# Nanobody mutations against a response regulator receiver domain

The target is a response regulator receiver domain-containing protein from Sphingobacteriaceae: MKNSKKHKILVIEDDADVLATIESILTVKGFDVYTSSTGLDAMSLVEEKKPSLVITDIFLGDVDGRIICQSIKNNPQTSHIPIIIISGKPEIYNTIQHVGANDVVLKPFNHETLLQRVERQLCA

The starting binder is a nanobody (VHH): QLQLVESGGGLVQAGGSLRLSCTASGSYTIMGWFRQGPGKEREFVAWIIASSGNTYYADSVKGRFTISRDNAKNTLYLQMNSLKSEDTAVYYCAAVAEDPTRRVVWGKGTRVTVSS

The two are predicted to dock like this:
């Protein structure tokens, strides 16, 4: 795995424990991690930081994470950014192609699985 | 700091139109409209990104509602056409402050009632 200290990853999750866990996993591996608990705040961070990868839960307090995905993919300035959707509901697979998400990770997940999926998106 | 003041809500007949306004007291990076109908969860309606001007709409309002802004007045508008009874809700303006805190600010809401 290539050293990725310069890669910026935005993690969007309204559950503070899940958010802290993902942030810790990615920070230990040397990523620059930005976090948000709401869709509105996340979109401002995408514009400001231009991350290399976005990881979002579907069920956020203010919006459905699929709306975030559509907003990123419909903006030419950000449409190239890969997006991993995190969900506890397997039925989400049926909808990811319509919103342009690049991958889906089901909860619960282990650290190795998350890192492998992140690396695949950043190195693809 | 950043404050949002909504106006324009009211009672309107089905098929009618209404325009909501939200005036911001400062700079924002994104601004949008949400609504909460009777007995329902709050849901996204539309937002606009300040830097690009790009807009996005919930599927339930696409083609009927238009979000726009007047930068001179720092005001966001929601033009609501072809209103339906299911559009009855309290409509909230929300924005993210353009400062290091990135605080999410909500308005107090303006009620829209669509009568059949």
């Amino acid at each position: 795995m290539k050293n990725s200290k310069k890669h910026k990853i935005l993690v969007i999750e309204d559950d503070a424990d899940v958010l802290a866990t993902i942030e810790s996993i990615l920070t230990v591996k040397g990523f620059d991690v930005y976090t948000s608990s709401t869709g509105l705040d996340a979109m401002s961070l995408v514009e400001e930081k231009k991350p290399s990868l976005v990881i979002t839960d579907i069920f956020l307090g203010d919006v459905d994470g699929r709306i975030i995905c559509q907003s990123i993919k419909n903006n030419p300035q950000t449409s190239h950014i890969p997006i991993i959707i995190i969900s506890g509901k397997p039925e989400i697979y049926n909808t990811i192609q319509h919103v342009g998400a690049n991958d889906v990770v089901l909860k619960p997940f282990n650290h190795e699985t998350l890192l492998q999926r992140v690396e695949r998106q950043l190195c693809a | 700091q950043l404050q949002l003041v909504e106006s324009g809500g009211g009672l309107v007949q089905a098929g009618g139109s209404l325009r909501l306004s939200c005036t911001a007291s400062g700079s924002y990076t994104i601004m949008g409209w949400f609504r909460q109908g009777p007995g329902k969860e709050r849901e996204f309606v539309a937002w606009i990104i300040a830097s690009s001007g790009n807009t996005y709409y919930a599927d339930s309002v696409k083609g009927r509602f238009t979000i726009s802004r007047d930068n001179a007045k720092n005001t966001l508008y929601l033009q609501m056409n072809s209103l339906k009874s299911e559009d009855t809700a309290v409509y909230y303006c929300a924005a993210v402050a353009e400062d290091p805190t990135r605080r999410v600010v909500w308005g107090k809401g303006t009620r829209v009632t669509v009568s059949s």

The target's site is mostly helical, with hydrophobic L40, M43, V63 and I67 among acidic D41, E47 and D62 and polar residues such as S44, S71 and N75. Numbering runs sequentially along each chain, without an antibody scheme.

Every structure and binding effect here comes from a computer prediction, not a measurement. Each mutant alters the nanobody and is compared with the reference, the best design so far.

## W47M

Problem: The binder's W47 rests against target L40, M43 and V63. Can methionine replace it?

Solution: W47M sends computed binding far down. No reliable bound arrangement emerges, suggesting that a thin, flexible chain cannot cover this hydrophobic patch as the broad indole does.

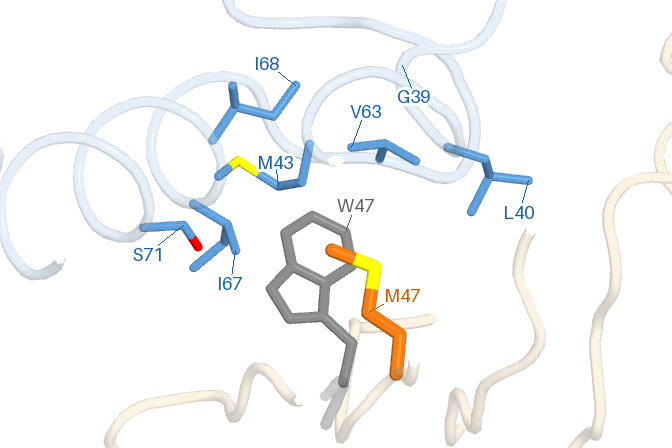
W47M near target L40, M43 and V63, with the old side chain gray, the new one orange and target residues blue. The close-ups each come from a single predicted structure, whose polar contacts are dashed; the discussion ignores those that don't recur across predictions.

## I30T

Problem: What happens when the binder's I30 becomes a smaller, polar threonine?

Solution: Computed binding goes up with I30T, which becomes the reference. Both branched side chains lie against target L40, so the contacts leave the gain unexplained.

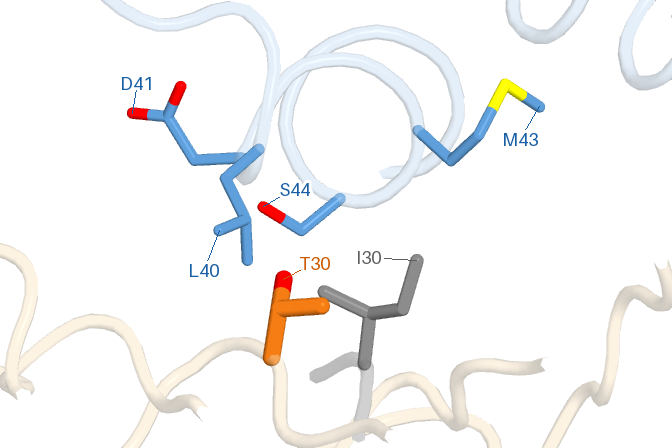
I30T beside target L40, D41, M43 and S44.

## N54R

Problem: The binder's N54 faces acidic target E47. How does arginine fare there?

Solution: With N54R, computed binding goes down. Asparagine's hydrogen bond and packing with E47 give way to a salt bridge, and arginine also touches target N75 and hydrogen-bonds to Q77. Further salt bridges appear elsewhere, so the contacts do not account for the decline.

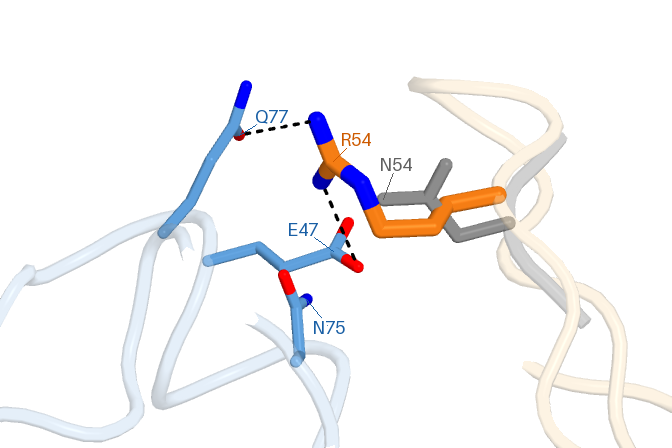
N54R with target E47, N75 and Q77.

## V96I

Problem: What does one extra carbon do at the binder's V96, early in CDR3?

Solution: V96I takes computed binding sharply down. Valine sits against target L40 and D41, whereas the mutant cannot be placed with confidence. Space here may be tight.

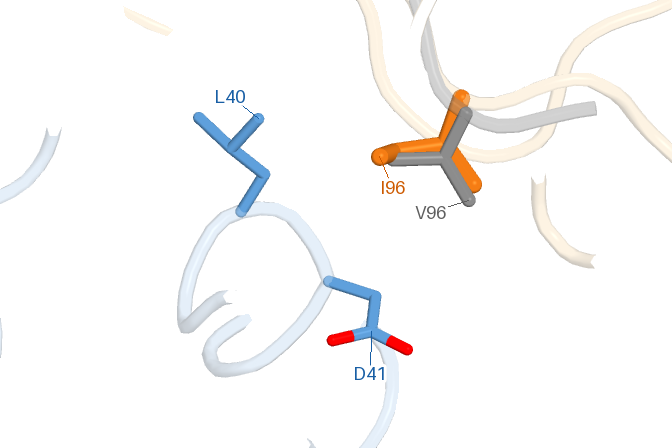
V96I next to target L40 and D41.

## T30P, I49M and R102K

Problem: What follows from a proline in CDR1 plus two chemically conservative swaps?

Solution: Together, T30P, I49M and R102K drive computed binding far down. In the reference, T30 touches target L40, I49 meets target M43, S44 and E47, and R102 bonds to target D41 and the T35 backbone. The mutant has no dependable placement, and no single mutation can be blamed.

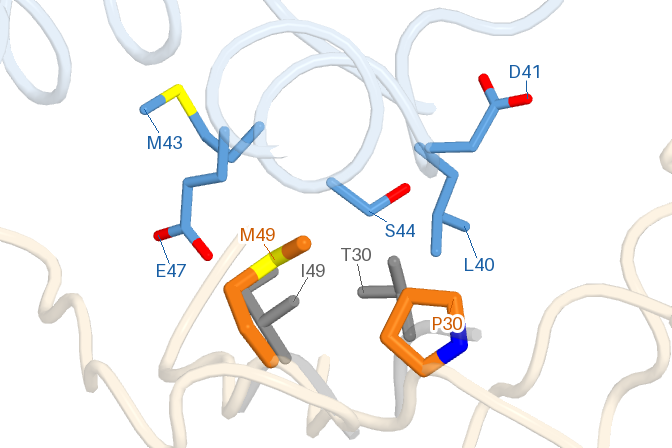
I49M and T30P laid onto the earlier pose, near target L40, M43, S44 and E47.

## Y56F

Problem: What is the effect of removing the hydroxyl from the binder's Y56?

Solution: Computed binding drops steeply with Y56F. Tyrosine lies against target M43 and S71 and hydrogen-bonds to E47 and N75. Phenylalanine yields no convincing complex, which suggests that this reference depends on the hydroxyl's bonds.

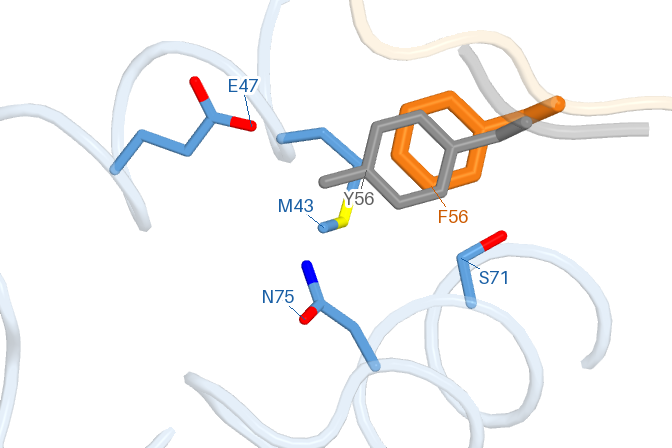
Y56F among target M43, E47, S71 and N75.

## I49L, N54D and Y56R

Problem: How do a leucine and two new charges around CDR2 affect the binder?

Solution: I49L, N54D and Y56R bring computed binding a long way down. All three original residues contact target E47, and the mutant's position is uncertain. Aspartate might repel that glutamate, and the tyrosine ring is gone, but these effects cannot be separated.

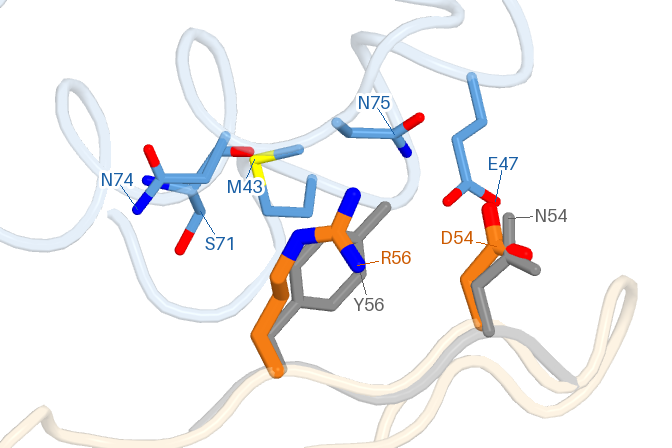
Y56R and N54D overlaid on the earlier pose, with target M43, E47, S71 and N75.

## W47Y, I49L and E98A

Problem: What if the binder gets a smaller ring, a differently branched chain and one less acid?

Solution: Computed binding goes far down under W47Y, I49L and E98A. Y47 keeps target M43 but loses L40 and V63, and the binder's N54 stops packing against target E47. L49 retains isoleucine's partners, while position 98 has no stable contact either way. Reduced hydrophobic coverage is a plausible cause, though it is not isolated.

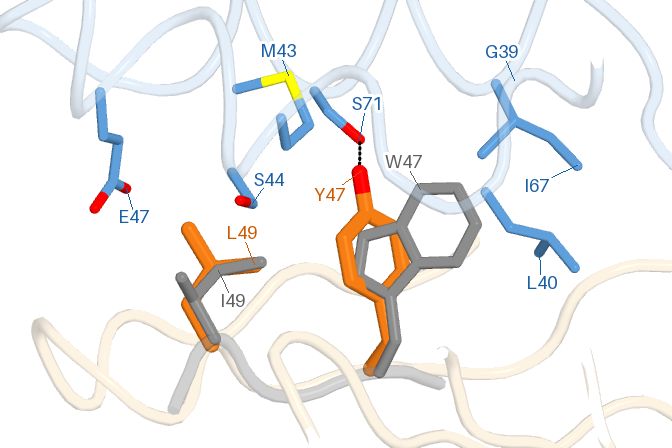
I49L and W47Y facing target L40, M43, S44 and E47.

## I49R

Problem: The binder's I49 also borders target E47. Does a positive charge suit it?

Solution: I49R pushes computed binding sharply down. Isoleucine fits against target M43, S44 and E47, while the mutant finds no trustworthy fit. Arginine is probably too long and polar for this spot.

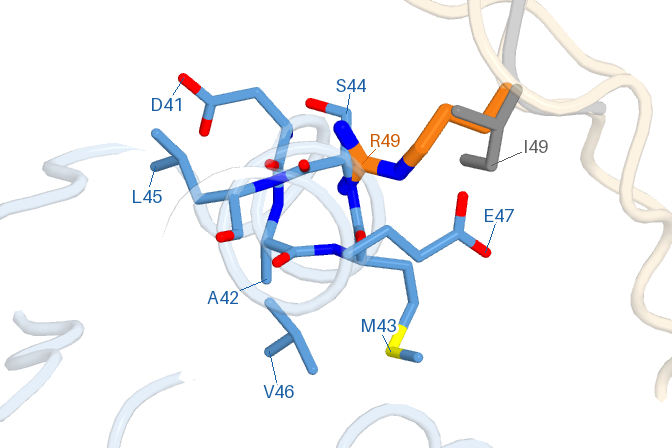
I49R superimposed on the earlier pose, beside target M43, S44 and E47.

## W47V, S52L and Y56N

Problem: What results when two binder aromatics shrink and a serine grows?

Solution: With W47V, S52L and Y56N, computed binding falls a long way. The rings that meet target M43 disappear, as does the hydroxyl that bonds S52 to target E47. Any of these losses could explain why no clear complex is predicted.

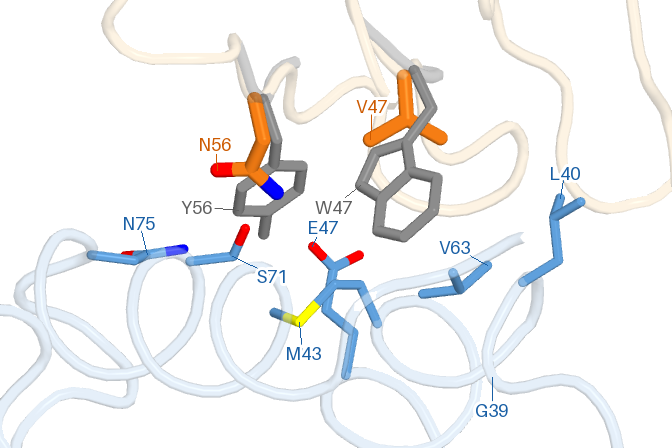
Y56N and W47V placed on the earlier pose, near target L40, M43, E47 and S71.

## N54Y

Problem: How does the binder respond to an aromatic ring at position 54?

Solution: Computed binding goes steeply down with N54Y. Tyrosine touches target N75 and gives up asparagine's bond to E47. The binder's I49 and Y56 also lose contacts with E47, and W47 loses target M43. New contacts from binder R42, S51 and R102 apparently do not compensate.

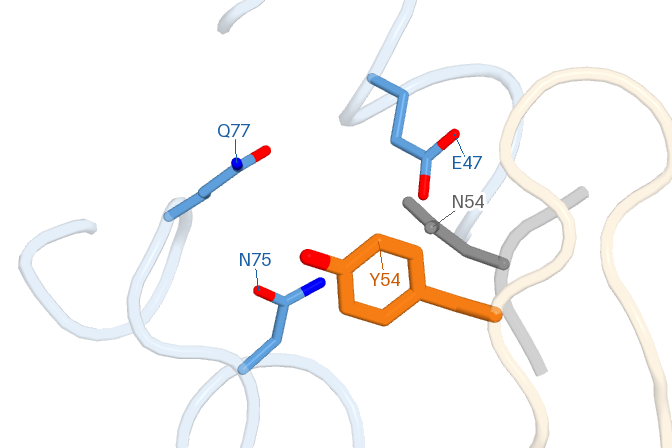
N54Y alongside target E47, N75 and Q77.

## V96L

Problem: Leucine branches farther from the backbone than valine. Does it suit binder position 96?

Solution: V96L sends computed binding far down. Valine's fit against target L40 and D41 gives way to an uncertain arrangement. As with isoleucine, size may be the obstacle.

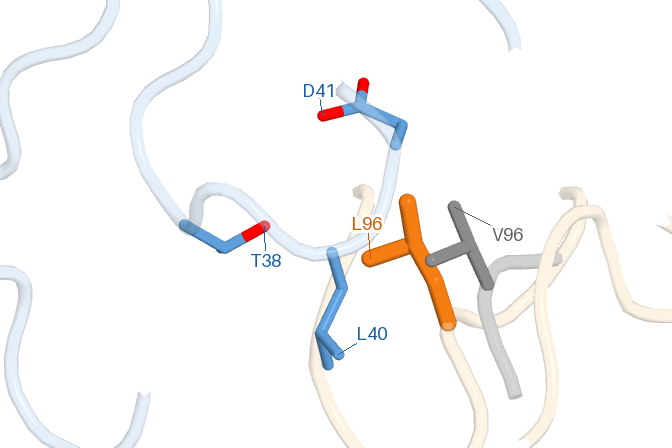
V96L near target T38, L40 and D41.

## T30K, I49L and R102N

Problem: What happens when a positive charge moves from CDR3 to CDR1, alongside a leucine swap?

Solution: Computed binding is far lower with T30K, I49L and R102N. The original residues engage target L40, E47 and D41 respectively, among others, and the mutant lacks a reliable placement. Losing the D41 salt bridge may contribute, but this mutant alone cannot show that.

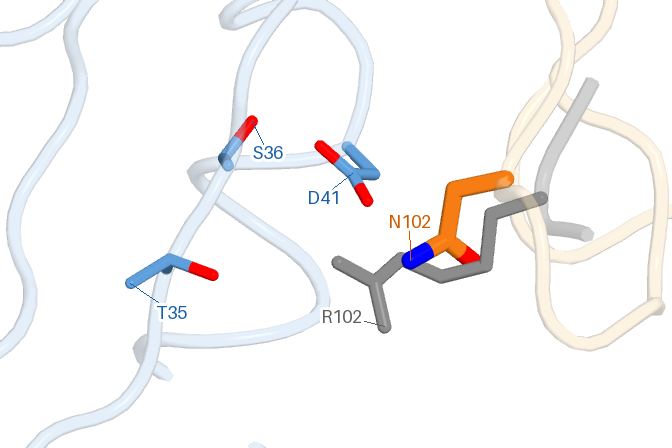
R102N laid onto the earlier pose, with target T35, S36 and D41.

## S52T

Problem: What does adding a methyl group to the binder's S52 do?

Solution: S52T moves computed binding down. Both residues hydrogen-bond to target E47, and binder R42 and R102 gain contacts with target D62 and D41 respectively. The contacts offer no clear reason for the loss.

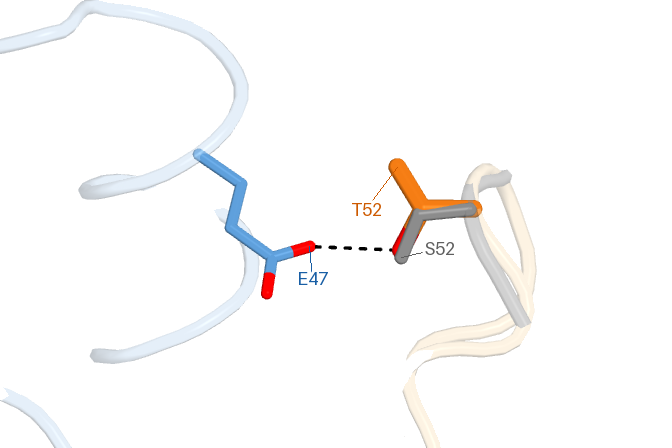
S52T opposite target E47.

## R102N

Problem: How does asparagine at binder position 102 fare by itself?

Solution: R102N alone takes computed binding far down. Arginine forms a salt bridge with target D41 and a hydrogen bond to the T35 backbone. Short, neutral asparagine cannot make that bridge and probably lacks the reach, and no credible complex emerges.

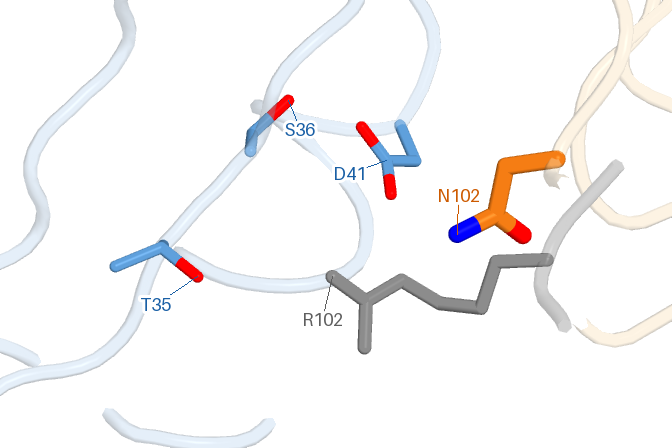
R102N beside target T35, S36 and D41.

## W47Y, A50S and T101N

Problem: What does tyrosine at binder position 47 do in the company of two small polar substitutions?

Solution: Computed binding goes down with W47Y, A50S and T101N. Y47 keeps target L40 and M43 and hydrogen-bonds to S71, but loses V63. Positions 50 and 101 have no lasting target contact before or after, making the ring change the likeliest, though unproven, cause.

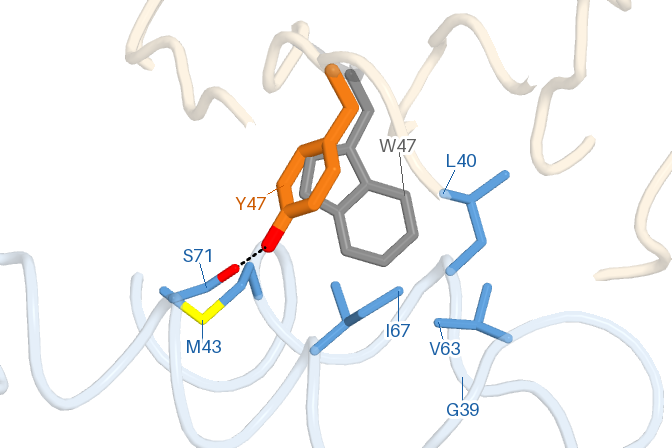
W47Y among target L40, M43, V63 and S71.

## V104T

Problem: What follows from trading a methyl for a hydroxyl at the binder's V104?

Solution: V104T brings computed binding up and joins I30T in the reference. Valine leans on target T38, whereas threonine hydrogen-bonds to target D62, and the binder's R102 gains a backbone hydrogen bond with T38. A hydroxyl seems to suit this polar loop region without adding bulk.

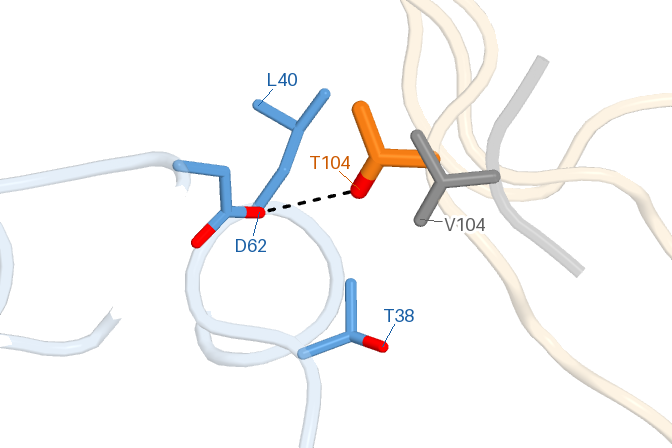
V104T with target T38, L40 and D62.

## T30I, N54Y and E98A

Problem: How does restoring the binder's I30 combine with tyrosine at 54 and alanine at 98?

Solution: Computed binding goes up with T30I, N54Y and E98A, and all three are carried forward. I30 loses threonine's hydrogen bond to the target L40 backbone but touches both L40 and M43. Y54 leaves target E47 to lie along S71, N74 and N75, bonding to the backbones of S71 and N75. Position 98 still has no stable contact.

Elsewhere, binder F44 gains target V63 and binder W47 gains target S71, while binder T29 and I49 lose some contacts. N54Y alone lowers computed binding in the earlier reference, so its effect appears to depend on context, and no one mutation earns the credit.

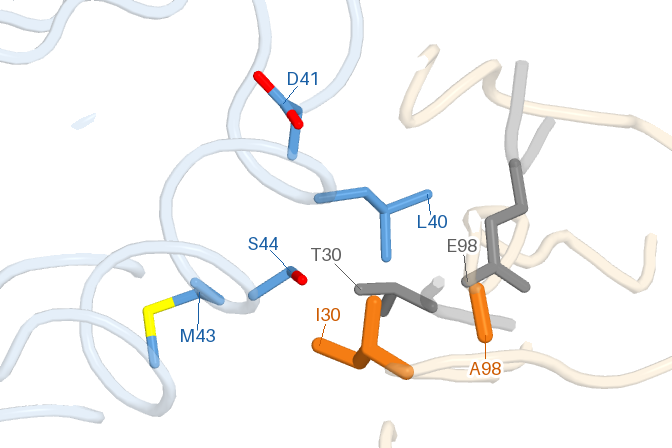
T30I and E98A, shown with target L40, D41, M43 and S44.

## T29W, I30N and V96Y

Problem: What do two aromatics and an asparagine do in the binder loops facing target L40 and S44?

Solution: T29W, I30N and V96Y send computed binding sharply down. In the reference, T29 hydrogen-bonds to target S44, I30 touches target L40 and M43, and V96 also meets L40. The mutant cannot be positioned reliably. Crowding at 96 would fit the earlier results, though the other mutations may contribute.

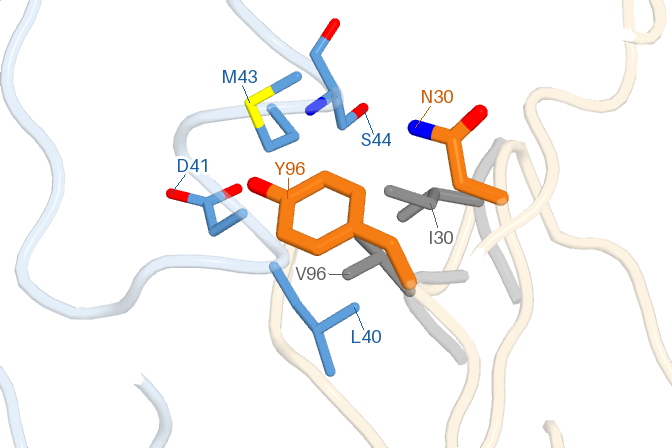
V96Y and I30N overlaid on the earlier pose, near target L40, D41, M43 and S44.

## What this target wants from a binder

The best design carries N54Y, E98A and V104T, and its computed binding is far above that of the start: QLQLVESGGGLVQAGGSLRLSCTASGSYTIMGWFRQGPGKEREFVAWIIASSGYTYYADSVKGRFTISRDNAKNTLYLQMNSLKSEDTAVYYCAAVAADPTRRTVWGKGTRVTVSS

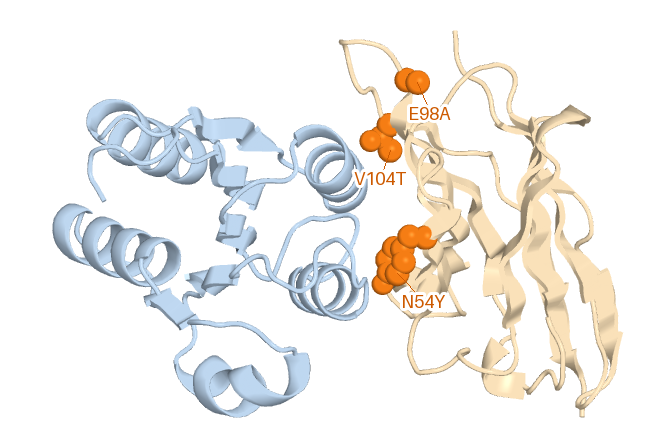
The final complex, with the target pale blue, the binder pale orange and side chains that differ from the start as orange spheres.

The predictions favor hydrophobic coverage of target L40, M43, V63 and I67, supplied by binder I30, F34, F44, W47 and V96. They prefer broad tryptophan at 47 and compact valine at 96, while position 30 accepts isoleucine or threonine depending on context.

Around that core, they favor arginine at 102 for target D41, threonine at 104, and isoleucine at 49 beside target E47, with a nearby serine providing a hydrogen bond. In the best design, binder Y54 and Y56 cover the target around S71 and N74, although Y56 no longer makes its earlier hydrogen bonds and Y54 is favored only in combination.

The predictions argue against enlarging binder position 96, shrinking 47, removing the Y56 hydroxyl or the R102 charge, swapping S52 for threonine, and placing arginine at 49 or 54. Extra contacts or a nearby opposite charge do not guarantee that computed binding goes up.